The chemical problem on this DUF1905 domain-containing protein is to cover two unlike surfaces at once: a helical face, where aliphatic side chains sit among carboxylates, and a neighbouring stretch of loops that offers tryptophans, polar side chains and exposed backbone. We start from a helical minibinder of 87 residues and compare each mutant with the incumbent, the best design up to that point. All the structures and outcomes are computed, and none has been measured.

The target sequence is: MEQLVKDEKLELKYQPGKGAWTYHIQIPNTKHIVGKWGSMKVSGTIDDYKIESHNLAKIGDQDKLISINSTIRKAINKSGGDTVTVTLYLQTSNEQITEKEVLETFKDSGVLTAFKKMPEEERNEIIGKIIPLKSEDKQVKMILKYIDQLSKNNN

The starting binder is: QSSSAKFFRLRVQIEHVVRGSGNEELLEIALHAAENNPDLQSFLRQFLRNGSSVPVRSRADYKERYELNDEQVDALMFVLEQIRKSQ

The binder's helix 1 lies along the target's helices, while helix 2 and the loop after it meet target W37, H54 and N55. A later binder loop, around E67, reaches target G19 and A20.

The R9->N, E15->W mutant is predicted to bind the target far worse. In the starting helix 1, R9 forms salt bridges with target E104 and D108, and E15 rests on target V140. Asparagine has neither arginine's charge nor its reach, and tryptophan adds considerable bulk. Either could be responsible, but the mutant cannot be placed reliably on the target, so there are no new contacts to inspect.

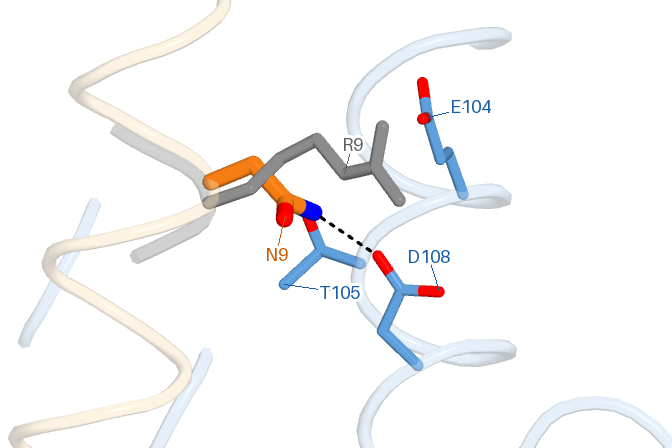
R9->N beside target E104, T105 and D108, with the old side chain in gray, the new one in orange and target residues in blue. Throughout, dashed lines are the polar contacts of just the one model drawn; the description keeps to bonds found in a majority of the models.

In this binder, F8->H with N36->T sharply reduces predicted binding. F8, on helix 1, normally nestles among target I97, T105, E136, Q139, V140 and I143, while N36, just past helix 2, hydrogen-bonds to target H54 and S67. Again, no trustworthy complex emerges. A polar imidazole probably suits that largely nonpolar pocket poorly, though the threonine may share the blame.

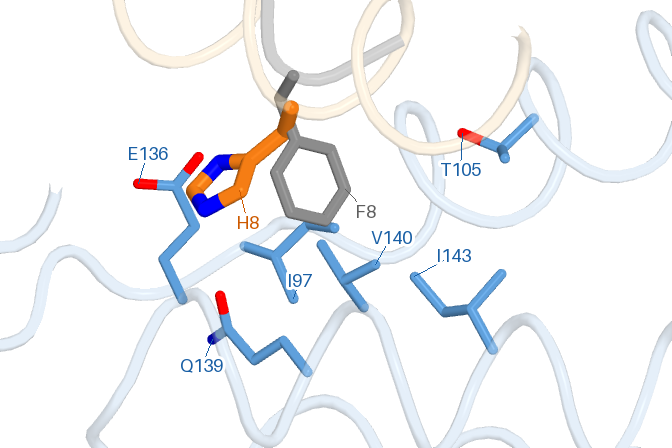
F8->H among target I97, T105, E136, Q139, V140 and I143.

Let's talk about H16->R with E35->A. The pair helps modelled binding. On helix 1, R16 keeps histidine's packing against target L144 and I147 and adds hydrogen bonds to target S109 and S151, as befits a long aliphatic stem with a polar tip. On helix 2, A35 gives up glutamate's salt bridge to target K41 and hydrogen bond to target N55, and instead lies against target W37, which binder F7 now also touches. We cannot divide the credit, and both substitutions pass into the new incumbent.

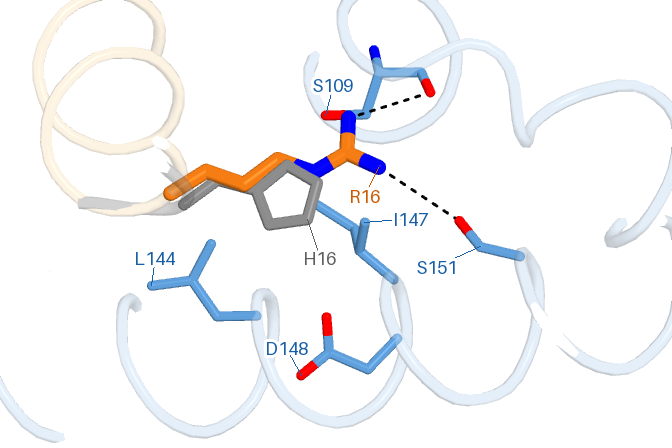
H16->R with target S109, L144, I147, D148 and S151.

The S3->A, A35->Q mutant is expected to bind about as well as the incumbent. Binder position 3, early in helix 1, only grazes target E52 and S53 with either side chain. Q35 stays against target W37 and regains a hydrogen bond to target N55, without evident benefit. Alanine therefore seems not to be essential at 35, but the incumbent stands.

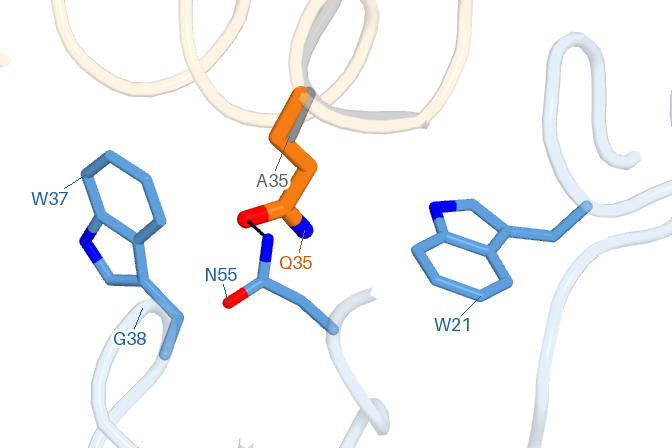
A35->Q near target W21, W37, G38 and N55.

Here, H32->M with N37->D leaves predicted binding essentially unaltered. Methionine takes over histidine's contact between helix 2 and target W37, suggesting that the indole accepts either partner. The binder's own residue 37, in a loop, hardly reaches target N69 as an amide or as an acid. Neither substitution is kept.

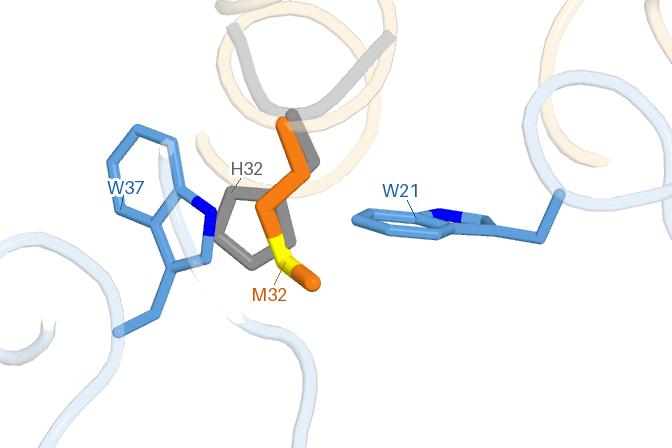
H32->M beside target W21 and W37.

Consider A5->K with E67->H. Together they hurt computed binding. K5, on helix 1, keeps alanine's contact with target E101 and adds a salt bridge to it. In the binder loop, H67 preserves the main-chain hydrogen bond to target A20 but loses glutamate's salt bridge with target R73 and its contacts with target S70, including a backbone hydrogen bond. The missing carboxylate plausibly costs more than the lysine supplies.

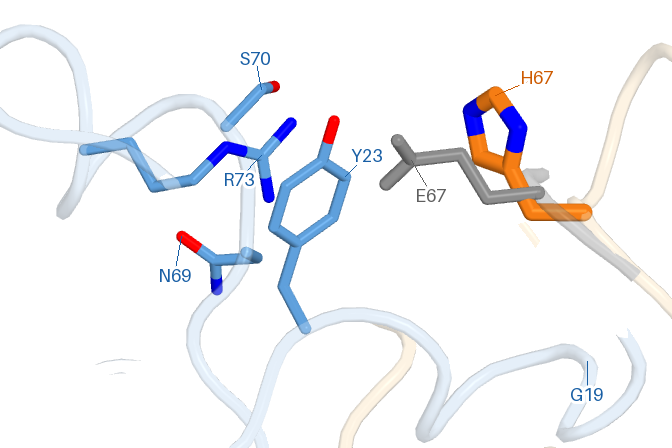
E67->H with target G19, Y23, N69, S70 and R73.

The L31->I, L68->E mutant binds the target worse in the prediction. Both positions are peripheral before and after: 31, on helix 2, skims target W37, and 68, in the loop, skims target G19. These direct contacts do not explain the result. Binder F7, N36 and E67 each lose an interaction, so the leucines may help to position other parts of the interface.

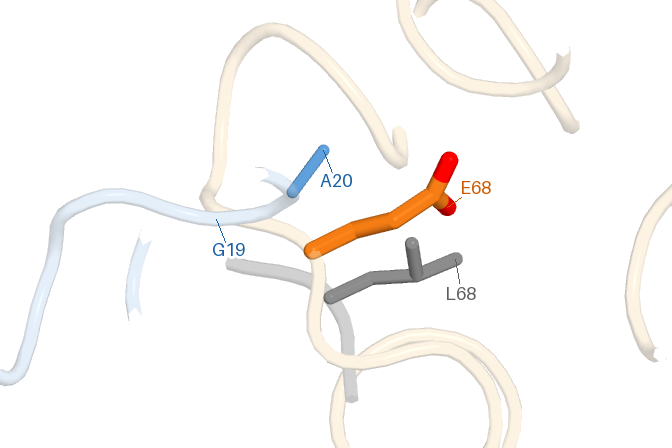
L68->E near target G19 and A20.

In this binder, E15->D with R19->Q makes little difference to expected binding. Toward the end of helix 1, the shorter D15 still reaches target V140. Q19 loses arginine's salt bridge with target D148 and most of its contact with target L144. That ion pair appears dispensable, perhaps because water competes well at the edge of an interface. The incumbent is unchanged.

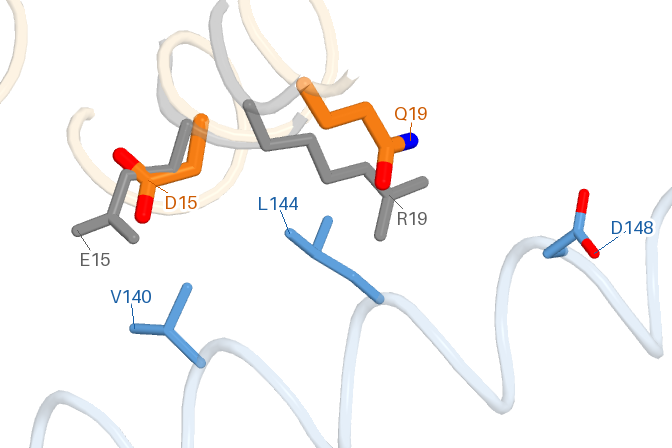
E15->D and R19->Q opposite target V140, L144 and D148.

Now take F8->N with Q13->R. The combination weakens predicted binding. N8 hydrogen-bonds to target E136 but abandons the phenyl ring's contacts with target I97, V140 and I143, among others. Further along helix 1, R13 lies against target D108 much as glutamine does, with no salt bridge. The likeliest reading is that a hydrogen bond cannot repay the lost nonpolar packing.

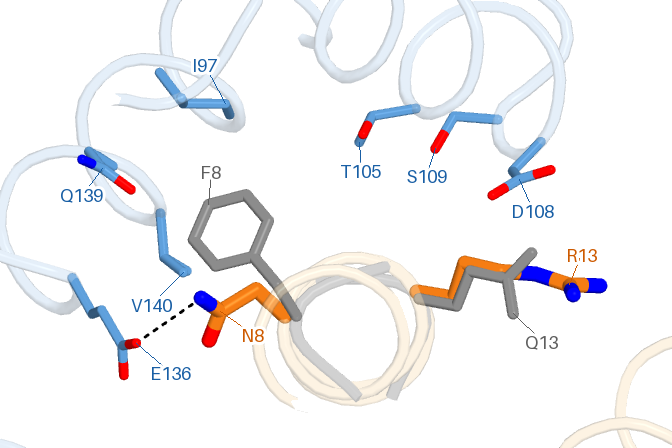
F8->N and Q13->R with target I97, T105, D108, E136 and V140.

The H32->L, A35->G mutant is modelled as a weaker binder. L32 maintains histidine's packing on target W37, whereas G35 loses the methyl group that touches this ring and only brushes target N55. Glycine also tends to destabilize helices, so I suspect position 35, although the leucine is not tested alone.

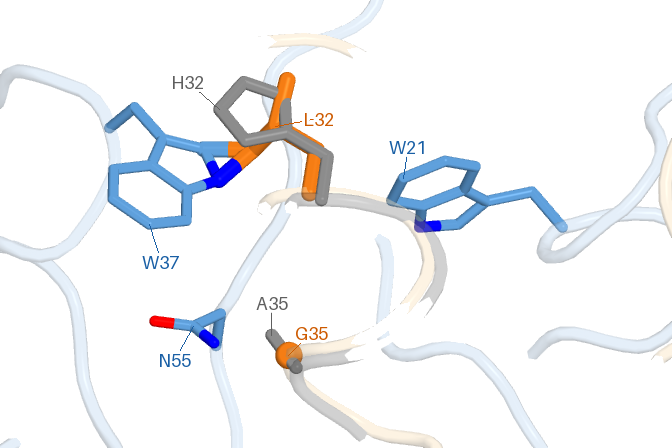
H32->L and A35->G beside target W21, W37 and N55.

In this binder, F8->W with E15->D greatly reduces computed binding. W8 still touches target I97, E136 and V140, but leaves target T105, Q139 and I143 and meets E101 instead. D15 moves from target V140 to L144, and other helix 1 contacts rearrange, as though the helix has shifted. Since E15->D is tolerated alongside R19->Q, the probable cause is an indole too large for the pocket.

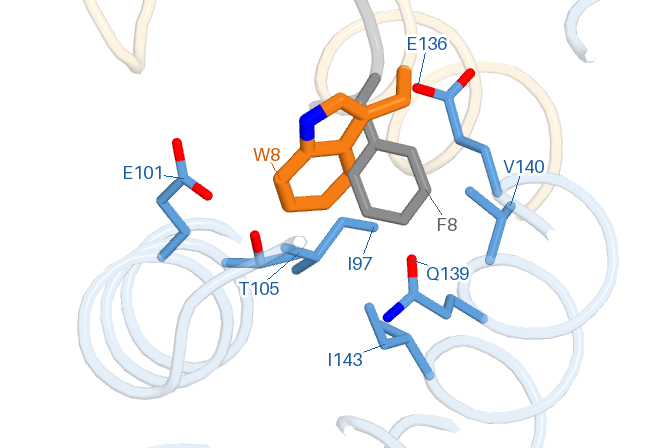
F8->W among target I97, E101, T105, E136, Q139, V140 and I143.

Let's talk about A33->V with D39->E. The pair improves predicted binding. On helix 2, valine's extra methyl groups turn a glancing approach to target A20 into real packing. On helix 3, E39 keeps aspartate's hydrogen bond to target T71. Elsewhere, binder S4 gains a hydrogen bond to target K41, and binder N36 loses its backbone bond to target N69. Filling a small gap is an attractive explanation, but the substitutions are not separated, and both join the incumbent.

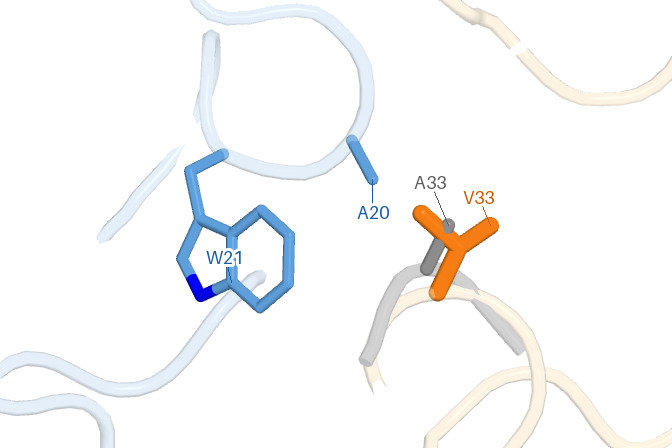
A33->V next to target A20 and W21.

The H32->Y, E67->T mutant is expected to bind far worse than this new incumbent. Y32 extends beyond target W37 to touch W21 and A57 and to hydrogen-bond with the target's L56 backbone. T67, like histidine earlier, holds the main-chain bond to target A20 but loses target S70 and R73. This points again to the carboxylate, though the bulky tyrosine may also disturb the fit, since binder F7 comes away from target W37.

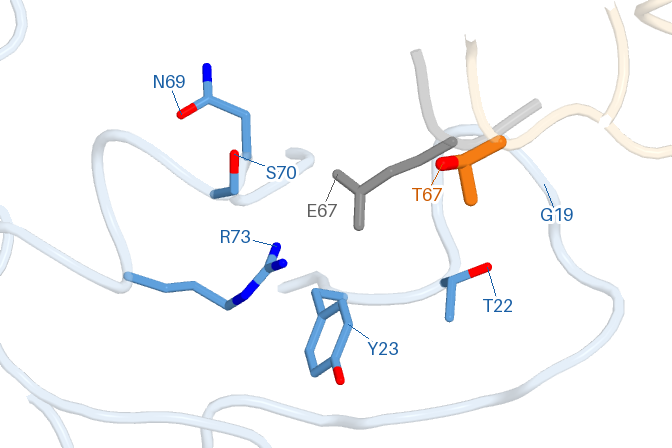
E67->T with target G19, Y23, N69, S70 and R73.

Here, S4->N with N36->T lowers modelled binding. N4, on helix 1, loses serine's hydrogen bond to target K41. T36 rests on target W21, giving up asparagine's packing on target H54 and its hydrogen bonds to target S67 and the N55 backbone. A short, branched side chain probably cannot reproduce the amide's geometry, but either loss could matter.

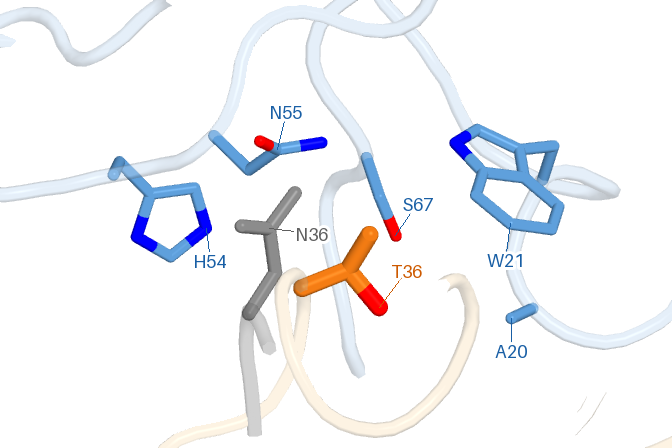
N36->T near target A20, W21, H54, N55 and S67.

Consider H32->M with P38->E. They do not appreciably change predicted binding. M32 keeps the contact with target W37 and adds target W21, while binder A35 slips off that W37 ring. Binder position 38, on helix 3, has no persistent partner as proline or glutamate. Methionine again looks acceptable at 32, and the incumbent stays.

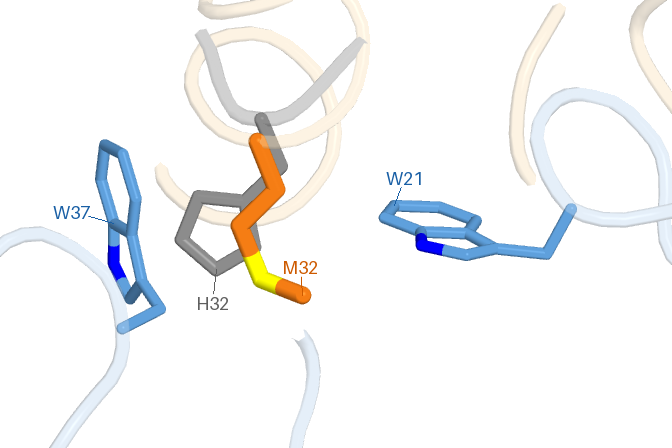
H32->M with target W21 and W37.

The E15->R, R16->Q mutant is computed to bind the target worse. R15 retains the contact with target V140 and adds L144. Q16 still hydrogen-bonds to target S109 and touches L144, but no longer reaches target I147, S151 or the S109 backbone. This fits a need for arginine's length at 16, although binder R11 also loses packing, possibly because of the new positive charge one turn away.

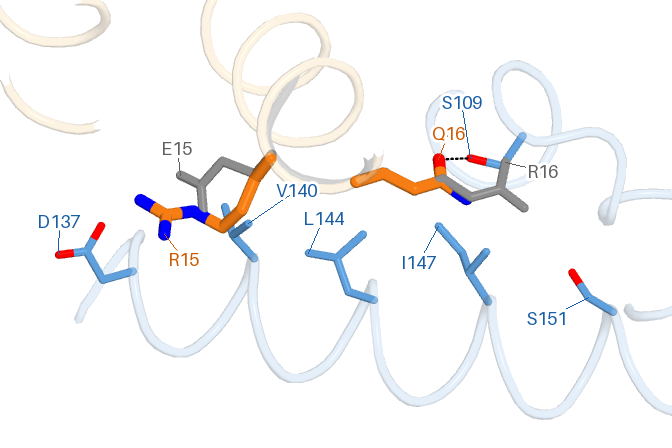
R16->Q and E15->R opposite target S109, V140, L144, I147 and S151.

In this binder, S4->G with R19->N leaves expected binding about where it is. G4 cannot make serine's hydrogen bond to target K41, and N19 lets go of target L144 and D148. These contacts at opposite ends of helix 1 seem to contribute little, which also makes N36->T the likelier culprit in its pairing with S4->N. Neither substitution is adopted.

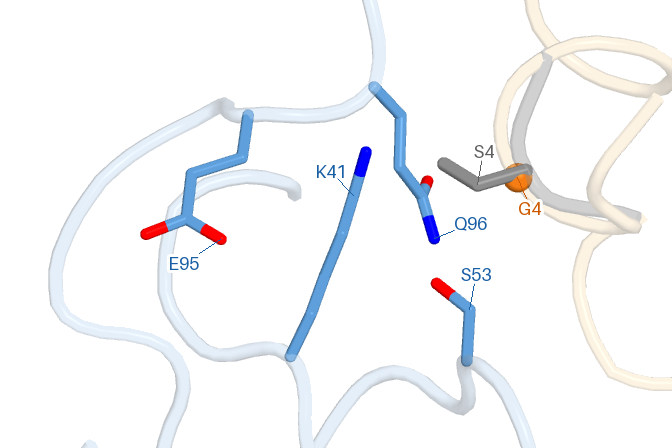
S4->G near target K41, S53, E95 and Q96.

The best design overall carries H16->R, A33->V, E35->A and D39->E. It has a confidently modelled interface and is predicted to bind far better than the starting binder.

Its sequence is: QSSSAKFFRLRVQIERVVRGSGNEELLEIALHVAANNPELQSFLRQFLRNGSSVPVRSRADYKERYELNDEQVDALMFVLEQIRKSQ

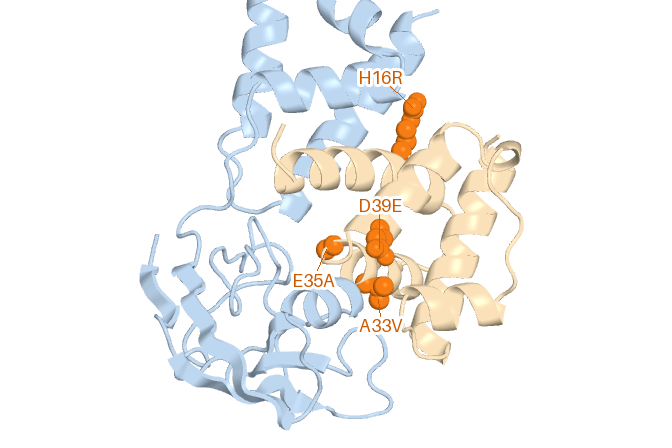
The final complex, with the target in pale blue, the binder in pale orange and the substituted side chains as orange spheres.

The predictions favor a binder whose helix 1 places phenylalanine at position 8, in the pocket lined by target I97, V140 and I143, and arginine at 16, where it can cross target L144 and I147 to reach S109 and S151. They also support keeping binder R9 opposite target E104 and D108. On the other surface, they favor asparagine at binder position 36 for its hydrogen bonds, glutamate at 67 for target S70 and R73, and valine at 33 against target A20, together with glutamate at 39. Facing target W37, histidine or methionine serves at 32, and alanine or glutamine at 35. Binder positions 3, 19, 37 and 38 appear tolerant.

The changes to avoid, on these predictions, are polar or oversized side chains at binder position 8, shorter ones at 9 and 16, threonine at 36 and loss of the acid at 67. Glycine at 35, leucine or tyrosine at 32, and replacement of the leucines at 31 and 68 also deserve caution. Because every mutant carries two substitutions, these preferences remain inferences, firmest at positions 8, 36 and 67, where different mutants agree.